The target is a DUF1289 domain-containing protein from Gammaproteobacteria, possibly just one domain of it: MKPNATTAMEQLIEEVRFTIPFELPVSDLCSGICNGCSKKLIDFLDIEIGDWEQRLQQGEKPGLGDIEKLAKTSRKIYRVLQKNKLV

The starting binder is a 126-residue nanobody: EVQLQASGGGLVQAGGSLRLSCAASGRTDDIAIMAWFRQAPGKEREFVTAITWKGGRTSYTDSVKGRFTISRDNAKNTVYLEMNSLKPEDTAVYYCATLGSSNDFYYRNEDNYDYWGQGTQVTVSS

A model of the two together, with the target as the first chain:
Amino acid sequence: MKPNATTAMEQLIEEVRFTIPFELPVSDLCSGICNGCSKKLIDFLDIEIGDWEQRLQQGEKPGLGDIEKLAKTSRKIYRVLQKNKLV
Amino acid sequence: EVQLQASGGGLVQAGGSLRLSCAASGRTDDIAIMAWFRQAPGKEREFVTAITWKGGRTSYTDSVKGRFTISRDNAKNTVYLEMNSLKPEDTAVYYCATLGSSNDFYYRNEDNYDYWGQGTQVTVSS
Repeated sequence: MKPNATTAMEQLIEEVRFTIPFELPVSDLCSGICNGCSKKLIDFLDIEIGDWEQRLQQGEKPGLGDIEKLAKTSRKIYRVLQKNKLV
Repeated sequence: EVQLQASGGGLVQAGGSLRLSCAASGRTDDIAIMAWFRQAPGKEREFVTAITWKGGRTSYTDSVKGRFTISRDNAKNTVYLEMNSLKPEDTAVYYCATLGSSNDFYYRNEDNYDYWGQGTQVTVSS
């Protein structure tokens, strides 16, 4: 049985903030074209998560599709970071 | 193959402190996350805390927040669990485990962990 949608999104955001290295400095990300792509992906995900955190704080309820989309996007980005040895 | 050696357990009075260590050896270049789980008698094993190998980000189960601190020494391939303000309900066998970079990032689920130590007993008397 799934938690309610708000709880599920909050848990997903916590997991993403733990696993994705948002704190990496530009110098670690900008050593080549592939690492440039990683910076764009991390920045995109940072914006998406921050947007959801604010919307949840304001009482917006996410849909199940919102949770599935964020989870899928986060896993794709994580795989790119793995390939680039950033995680 | 990664081998994990947990140590530092023992008997301590409630309110006391212990420091656990988990040393990793073998093929340690693929470690992404190291975690502590615990299993009390008659209960299922539960997540306690985790730390990322890169960046040192930490996560704690609610019942230990503010009392336990996980840290890492990447040069020694070792994580530490500093346990303060111990309570009798913290009594358990504490296991360390590793999650590799090629695996799913659901770090609270014990089923996703690749390698496990044999555990170290922590007993907190009242």

The site lies mainly on two helical stretches of the target, one carrying Glu14, Glu15, Phe18 and Thr19, the other Arg75, Tyr78 and Gln82, with loop residues such as Glu23 and Val87 alongside. The nanobody's CDR1 and CDR2 gather around the target's Phe18, while CDR3 reaches both stretches. Numbering runs sequentially along each chain rather than following an antibody scheme.

Every structure and outcome here comes from a computer prediction, and none has been measured at the bench. Each step mutates the best design so far, called the parent, and is judged against it.

Step 1 is R57E. In CDR2, Arg57 hydrogen-bonds to the backbone of the target's Phe18, packs against Phe18, Pro21 and Glu23, and forms a salt bridge with Glu23. Computed binding goes down, and the starting design remains the parent. The variant has no reliable pose, but a negative charge facing the target's Glu23 would plausibly turn attraction into repulsion.

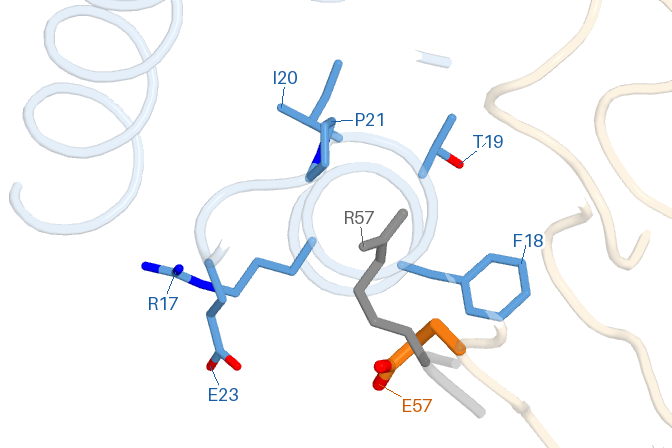
R57E near the target's Phe18, Pro21 and Glu23, with the old side chain in gray, the new one in orange and target residues in blue. Throughout, dashed lines are the polar contacts of just the one model drawn; the description keeps to bonds found in a majority of the models.

Step 2 is I33F + Y106F. Ile33 in CDR1 rests on the target's Phe18, and Tyr106 in CDR3 packs against and hydrogen-bonds to the target's Arg75. Computed binding goes up, and both mutations are kept. Phe33 stays on Phe18, while Phe106 now lies against the target's Leu12 and Glu15. The binder's Ser101 loses its backbone hydrogen bond to the target's Gln82. Shedding the hydroxyl may let ring 106 find a greasier seat, though either mutation could be responsible.

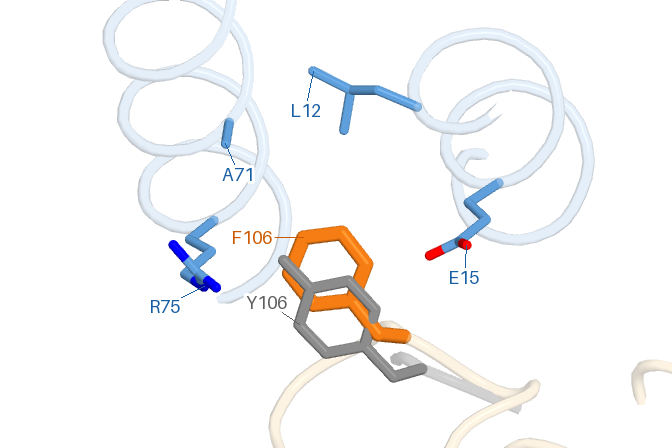
Y106F among the target's Leu12, Glu15, Ala71 and Arg75.

Step 3 is K54H + D104W. Lys54 in CDR2 hydrogen-bonds to the backbone of the target's Lys85 and touches Val87, while Asp104 in CDR3 forms a salt bridge with the target's Arg75. Computed binding drops, with no dependable pose to inspect. Histidine lacks lysine's reach and tryptophan cannot form a salt bridge, so both are suspects.

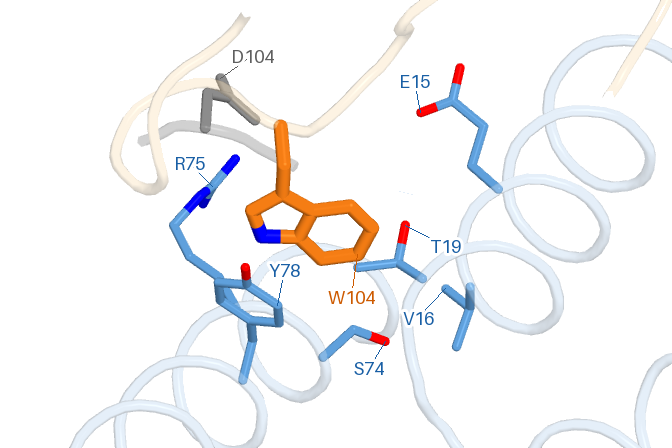
D104W with the target's Thr19, Arg75 and Tyr78.

Step 4 tries G55R + T58P in CDR2. Gly55 has no consistent contact, and Thr58 only grazes the target's Phe18. Computed binding goes down. The placement is uncertain and the contacts offer no explanation, though removing a flexible glycine or adding a rigid proline could distort the loop.

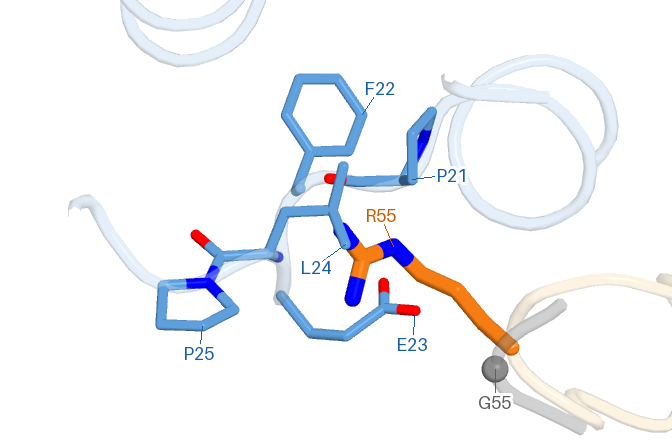
G55R overlaid on the parent's pose, near the target's Pro21 through Pro25.

Step 5 is R57S + R108Y. Arg57 now hydrogen-bonds to the backbone of the target's Phe18 and Thr19 and packs on Phe18 and Pro21. Arg108 in CDR3 pairs with the target's Glu14. Computed binding falls sharply, and the prediction settles on no clear pose. Serine is probably too short to reach that backbone, and tyrosine gives up the charge pairing.

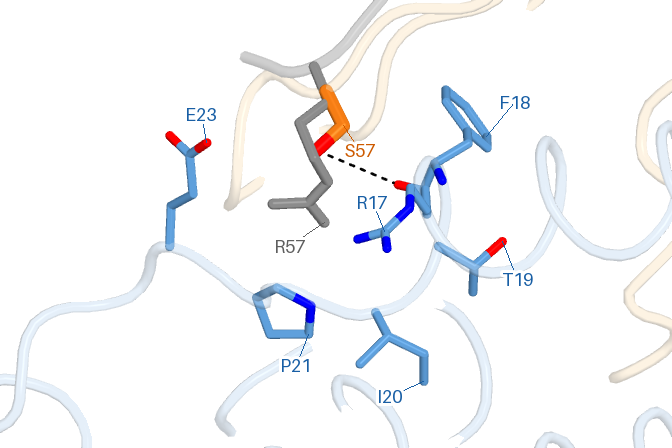
R57S beside the target's Phe18, Thr19 and Pro21.

Step 6 is K54R alone, at the lysine that meets the target's Lys85 backbone and Val87. Computed binding goes down, so Lys54 stays. No trustworthy pose emerges. Since arginine keeps the positive charge, the size or shape of the side chain seems to matter here.

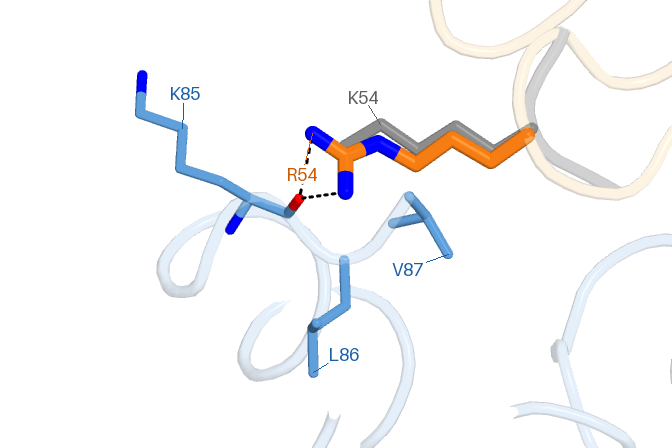
K54R next to the target's Lys85, Leu86 and Val87.

Step 7 is N103G + F105M in CDR3. Asn103 has no regular partner, while Phe105 lies against the target's Glu15, Val16, Thr19, Ser74 and Arg75. Computed binding rises sharply, and this becomes the parent. Met105 packs on Val16, Thr19, Ile20, Ser74, Arg75 and Tyr78, and its backbone hydrogen-bonds to Thr19. The backbones of the binder's Gly103 and Ser101 bond to the target's Gln82, and Phe33 gains contact with Thr19. A flexible methionine may fit between the helices better than a rigid ring, with glycine letting the loop settle, but their shares cannot be separated.

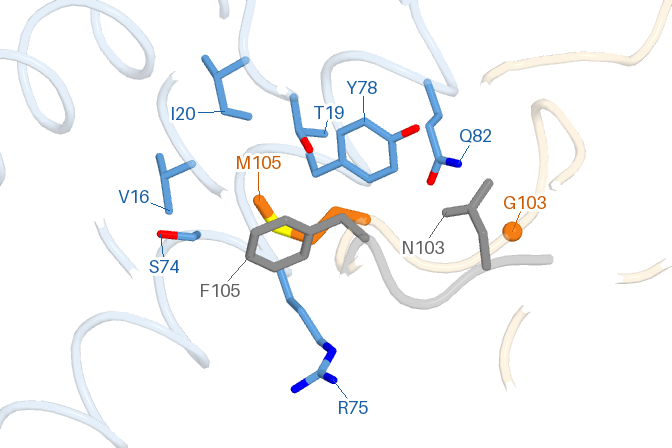
F105M and N103G with the target's Val16, Thr19, Ile20, Ser74, Arg75, Tyr78 and Gln82.

Step 8 is T58I + S59M in CDR2. Thr58 brushes the target's Phe18, and Ser59 packs on that ring while hydrogen-bonding to the target's Glu14. Computed binding goes down. Ile58 remains marginal, and Met59 keeps the packing without the hydrogen bond. The backbones of the binder's Tyr107 and Arg108 gain bonds to the target's Glu15, but Phe33 leaves Thr19. Losing serine's hydroxyl is one plausible cost.

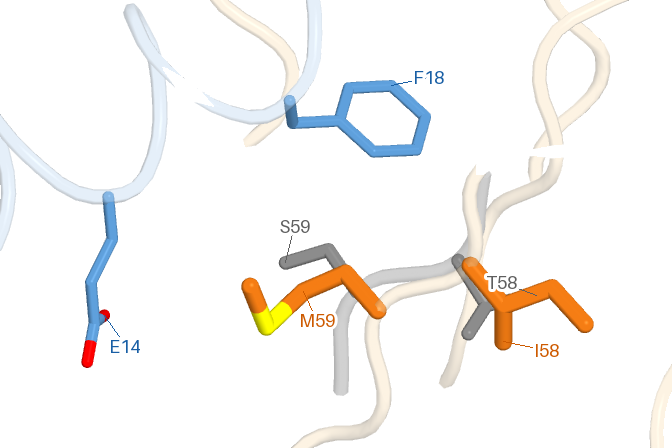
S59M and T58I beside the target's Glu14 and Phe18.

Step 9 is G103E + D104N. Gly103 bonds through its backbone to the target's Gln82, and Asp104 pairs with the target's Arg75. Computed binding goes down steeply. Both new residues merely skim the target, and both interactions vanish, along with the binder's Ser101 bond to Gln82 and Phe33's contact with Thr19. The loop probably misses glycine's freedom, aspartate's charge, or both.

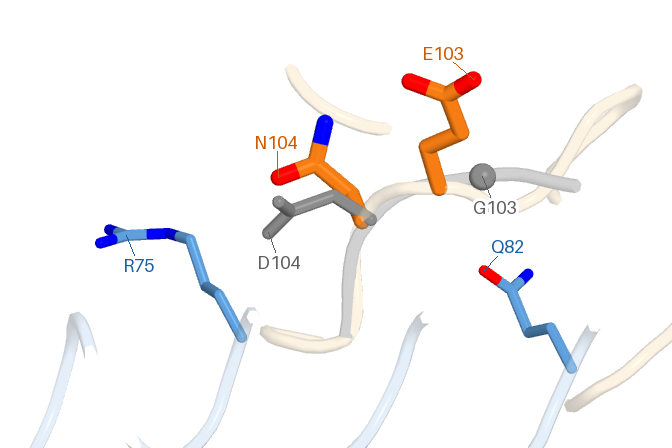
G103E and D104N near the target's Arg75 and Gln82.

Step 10 is F33E + I51A. Phe33 packs on the target's Phe18 and Thr19, while Ile51 in CDR2 hardly reaches Phe18. The result is a large drop in computed binding. Glu33 retains only Phe18, Ala51 stays peripheral, and the binder's Met105 and Phe106 lose the target's Ile20 and Ala71, respectively. A charge beside Phe18 is probably costly, and trimming Ile51 may also loosen the nanobody's own packing.

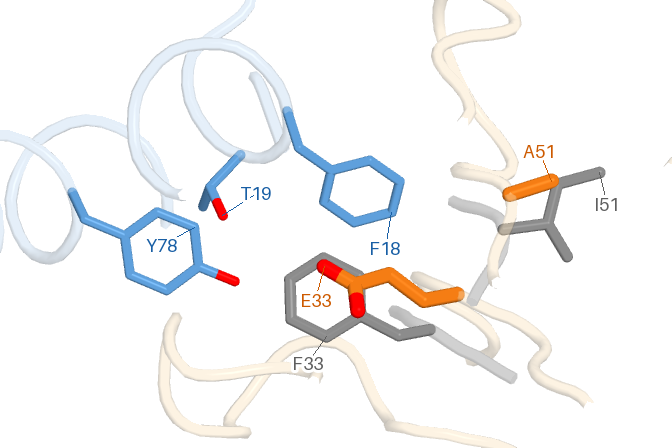
F33E and I51A with the target's Phe18, Thr19 and Tyr78.

Step 11 is D104P + Y107W in CDR3. Asp104 holds the target's Arg75, and Tyr107 lies against the target's Glu15 and Phe18. Computed binding falls a long way, despite several new contacts. Pro104 packs on the target's Thr19 and Tyr78, Trp107 adds hydrogen bonds to Thr19 and the Glu15 backbone, and Phe106 gains Ile67 and a backbone bond to Glu15. However, the salt bridge, the backbone bonds to Gln82 and Phe33's contact with Thr19 all disappear. These losses apparently outweigh the gains.

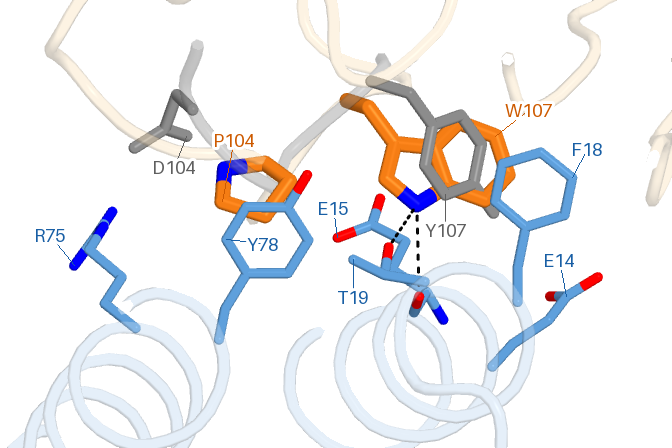
Y107W and D104P among the target's Glu15, Phe18, Thr19, Arg75 and Tyr78.

Step 12 is A50Y + K54I in CDR2. Ala50 sits against the target's Phe18, and Lys54 reaches the target's Lys85 backbone and Val87. Computed binding drops heavily, leaving no credible pose. Tyrosine may crowd Phe18, and isoleucine's side chain cannot make lysine's hydrogen bond.

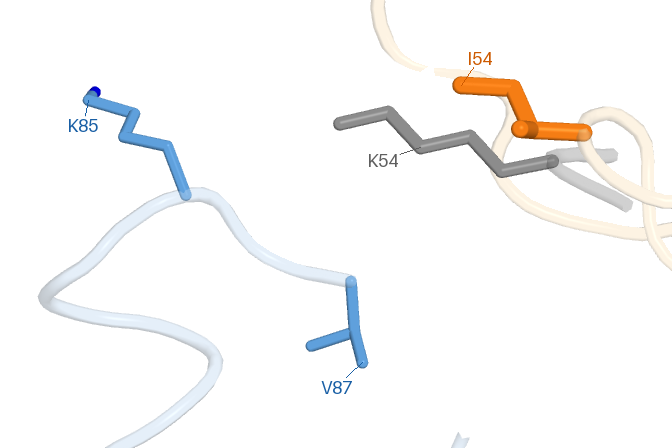
K54I overlaid on the parent's pose, beside the target's Lys85 and Val87.

Step 13 is T52N, at a CDR2 threonine that packs on the target's Phe18. Computed binding goes up, and Asn52 is carried forward. It keeps the packing and adds a hydrogen bond to the Phe18 backbone, the likely source of the gain. The cost is that the binder's Arg57 gives up the target's Thr19 backbone and Pro21, and Met105 gives up Ile20.

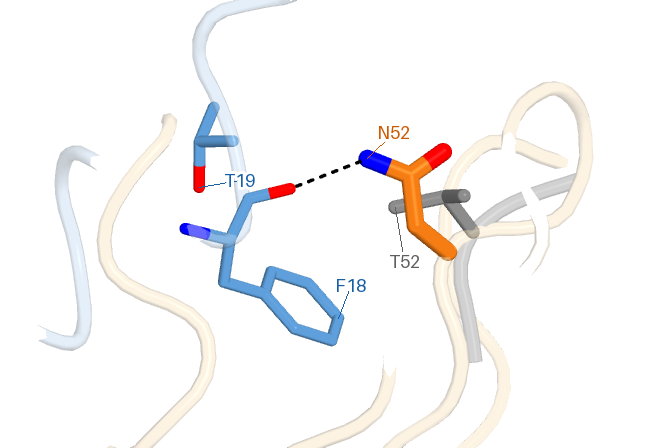
T52N beside the target's Phe18 and Thr19.

Step 14 is R57Q + M105N. In this parent, Arg57 bonds to the backbone of the target's Arg17 and Phe18, packs on Phe18 and pairs with Glu23. Met105 sits between the target's helices. Computed binding goes down sharply. Gln57 keeps only the Phe18 packing, while Asn105 bonds to the target's Arg75 and touches Tyr78 but abandons Val16, Thr19 and Ser74. The binder's Phe106 also loses Leu12, Glu15 and Ala71. New contacts from Phe33 to Tyr78 and Tyr107 to Thr19 seem poor compensation for the lost charge and hydrophobic packing.

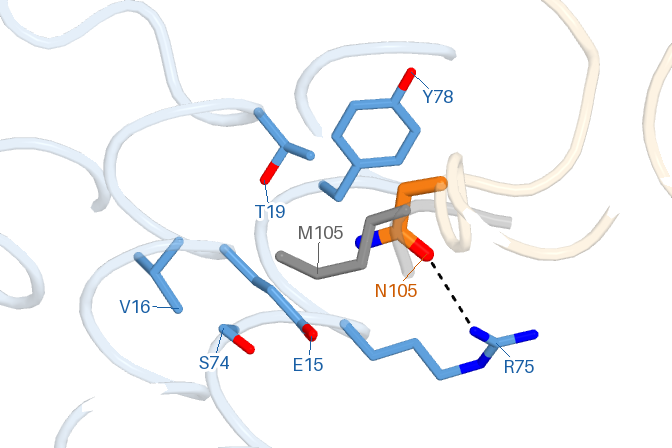
M105N among the target's Val16, Thr19, Ser74, Arg75 and Tyr78.

Step 15 is S102D, at a CDR3 serine that just brushes the target's Gln82. Computed binding holds about level, and the parent is unchanged. Asp102 makes a backbone hydrogen bond to the target's Arg79, apparently worth little at this edge of the site.

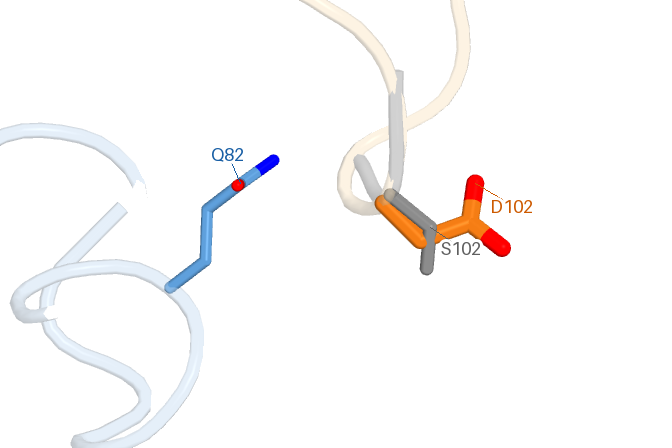
S102D near the target's Gln82.

Step 16 is S102D + Y107F, combining that mutation with a change to the tyrosine lying on the target's Glu15 and Phe18. Computed binding goes down. Phe107 keeps the same packing partners, and Asp102 now only grazes the target's Gln82. Because S102D was neutral alone, suspicion falls on Y107F.

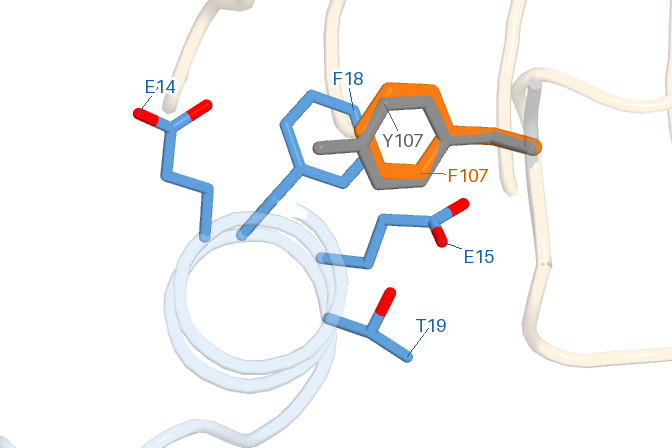
Y107F, made together with S102D, beside the target's Glu14, Glu15, Phe18 and Thr19.

Step 17 is Y107F by itself, removing only the hydroxyl from the ring that meets the target's Glu15 and Phe18. Computed binding declines, so Tyr107 stays. The ring's partners are unchanged, and the binder's Met105 even regains the target's Ile20. The hydroxyl seems to matter, though the contacts do not show why.

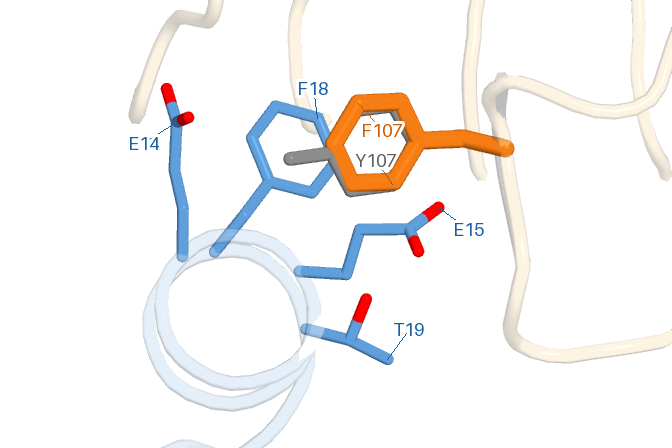
Y107F alone, with the target's Glu14, Glu15, Phe18 and Thr19.

Step 18 is F33V, at the CDR1 ring that touches the target's Phe18 and Thr19. Computed binding is essentially unchanged, and the parent keeps Phe33. Val33 contacts only Phe18, suggesting that a smaller hydrophobic side chain is enough. It also hints that Y106F drove step 2, although that mutation is never tested alone.

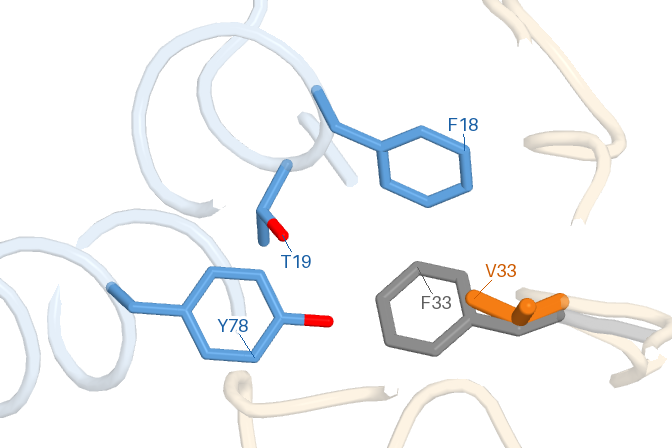
F33V with the target's Phe18, Thr19 and Tyr78.

The best design is the one from step 13, carrying I33F + T52N + N103G + F105M + Y106F. Its computed binding is far above that of the start, and its interface is predicted with confidence.

Its sequence is: EVQLQASGGGLVQAGGSLRLSCAASGRTDDIAFMAWFRQAPGKEREFVTAINWKGGRTSYTDSVKGRFTISRDNAKNTVYLEMNSLKPEDTAVYYCATLGSSGDMFYRNEDNYDYWGQGTQVTVSS

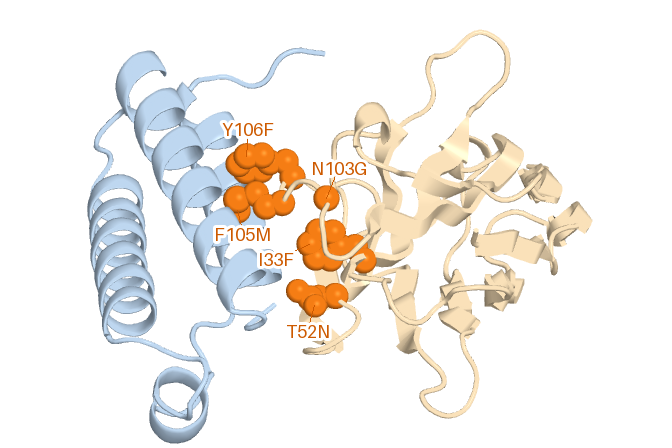
The whole final complex, with the target in pale blue, the binder in pale orange and the side chains that differ from the start as orange spheres.

The predictions favor a binder that surrounds the target's Phe18. That means a hydrophobic residue at binder position 33, where phenylalanine and valine both serve, asparagine at 52 to reach the target's backbone, and tyrosine at 107. Small Ala50 and Ser59 complete the surround. In CDR3, the predictions favor methionine at 105 between the target's helices, phenylalanine at 106 against the target's Leu12, Glu15, Ala71 and Arg75, and glycine at 103, whose backbone joins Ser101's in bonding to the target's Gln82.

Around this core, the favored charges complement the target: the binder's Arg57 faces Glu23, Asp104 faces Arg75, and Arg108 faces Glu14. Lys54, beside the target's Val87, is also worth keeping, since even arginine lowers computed binding there. The clearest things to avoid are an acid at 57 and losing the hydroxyl at 107. Evidence from paired mutations also argues, less firmly, against a charge at 33, bulk at 50 or 59, a short polar residue at 105, and trading away the Arg75 salt bridge and Gln82 hydrogen bonds for contacts elsewhere.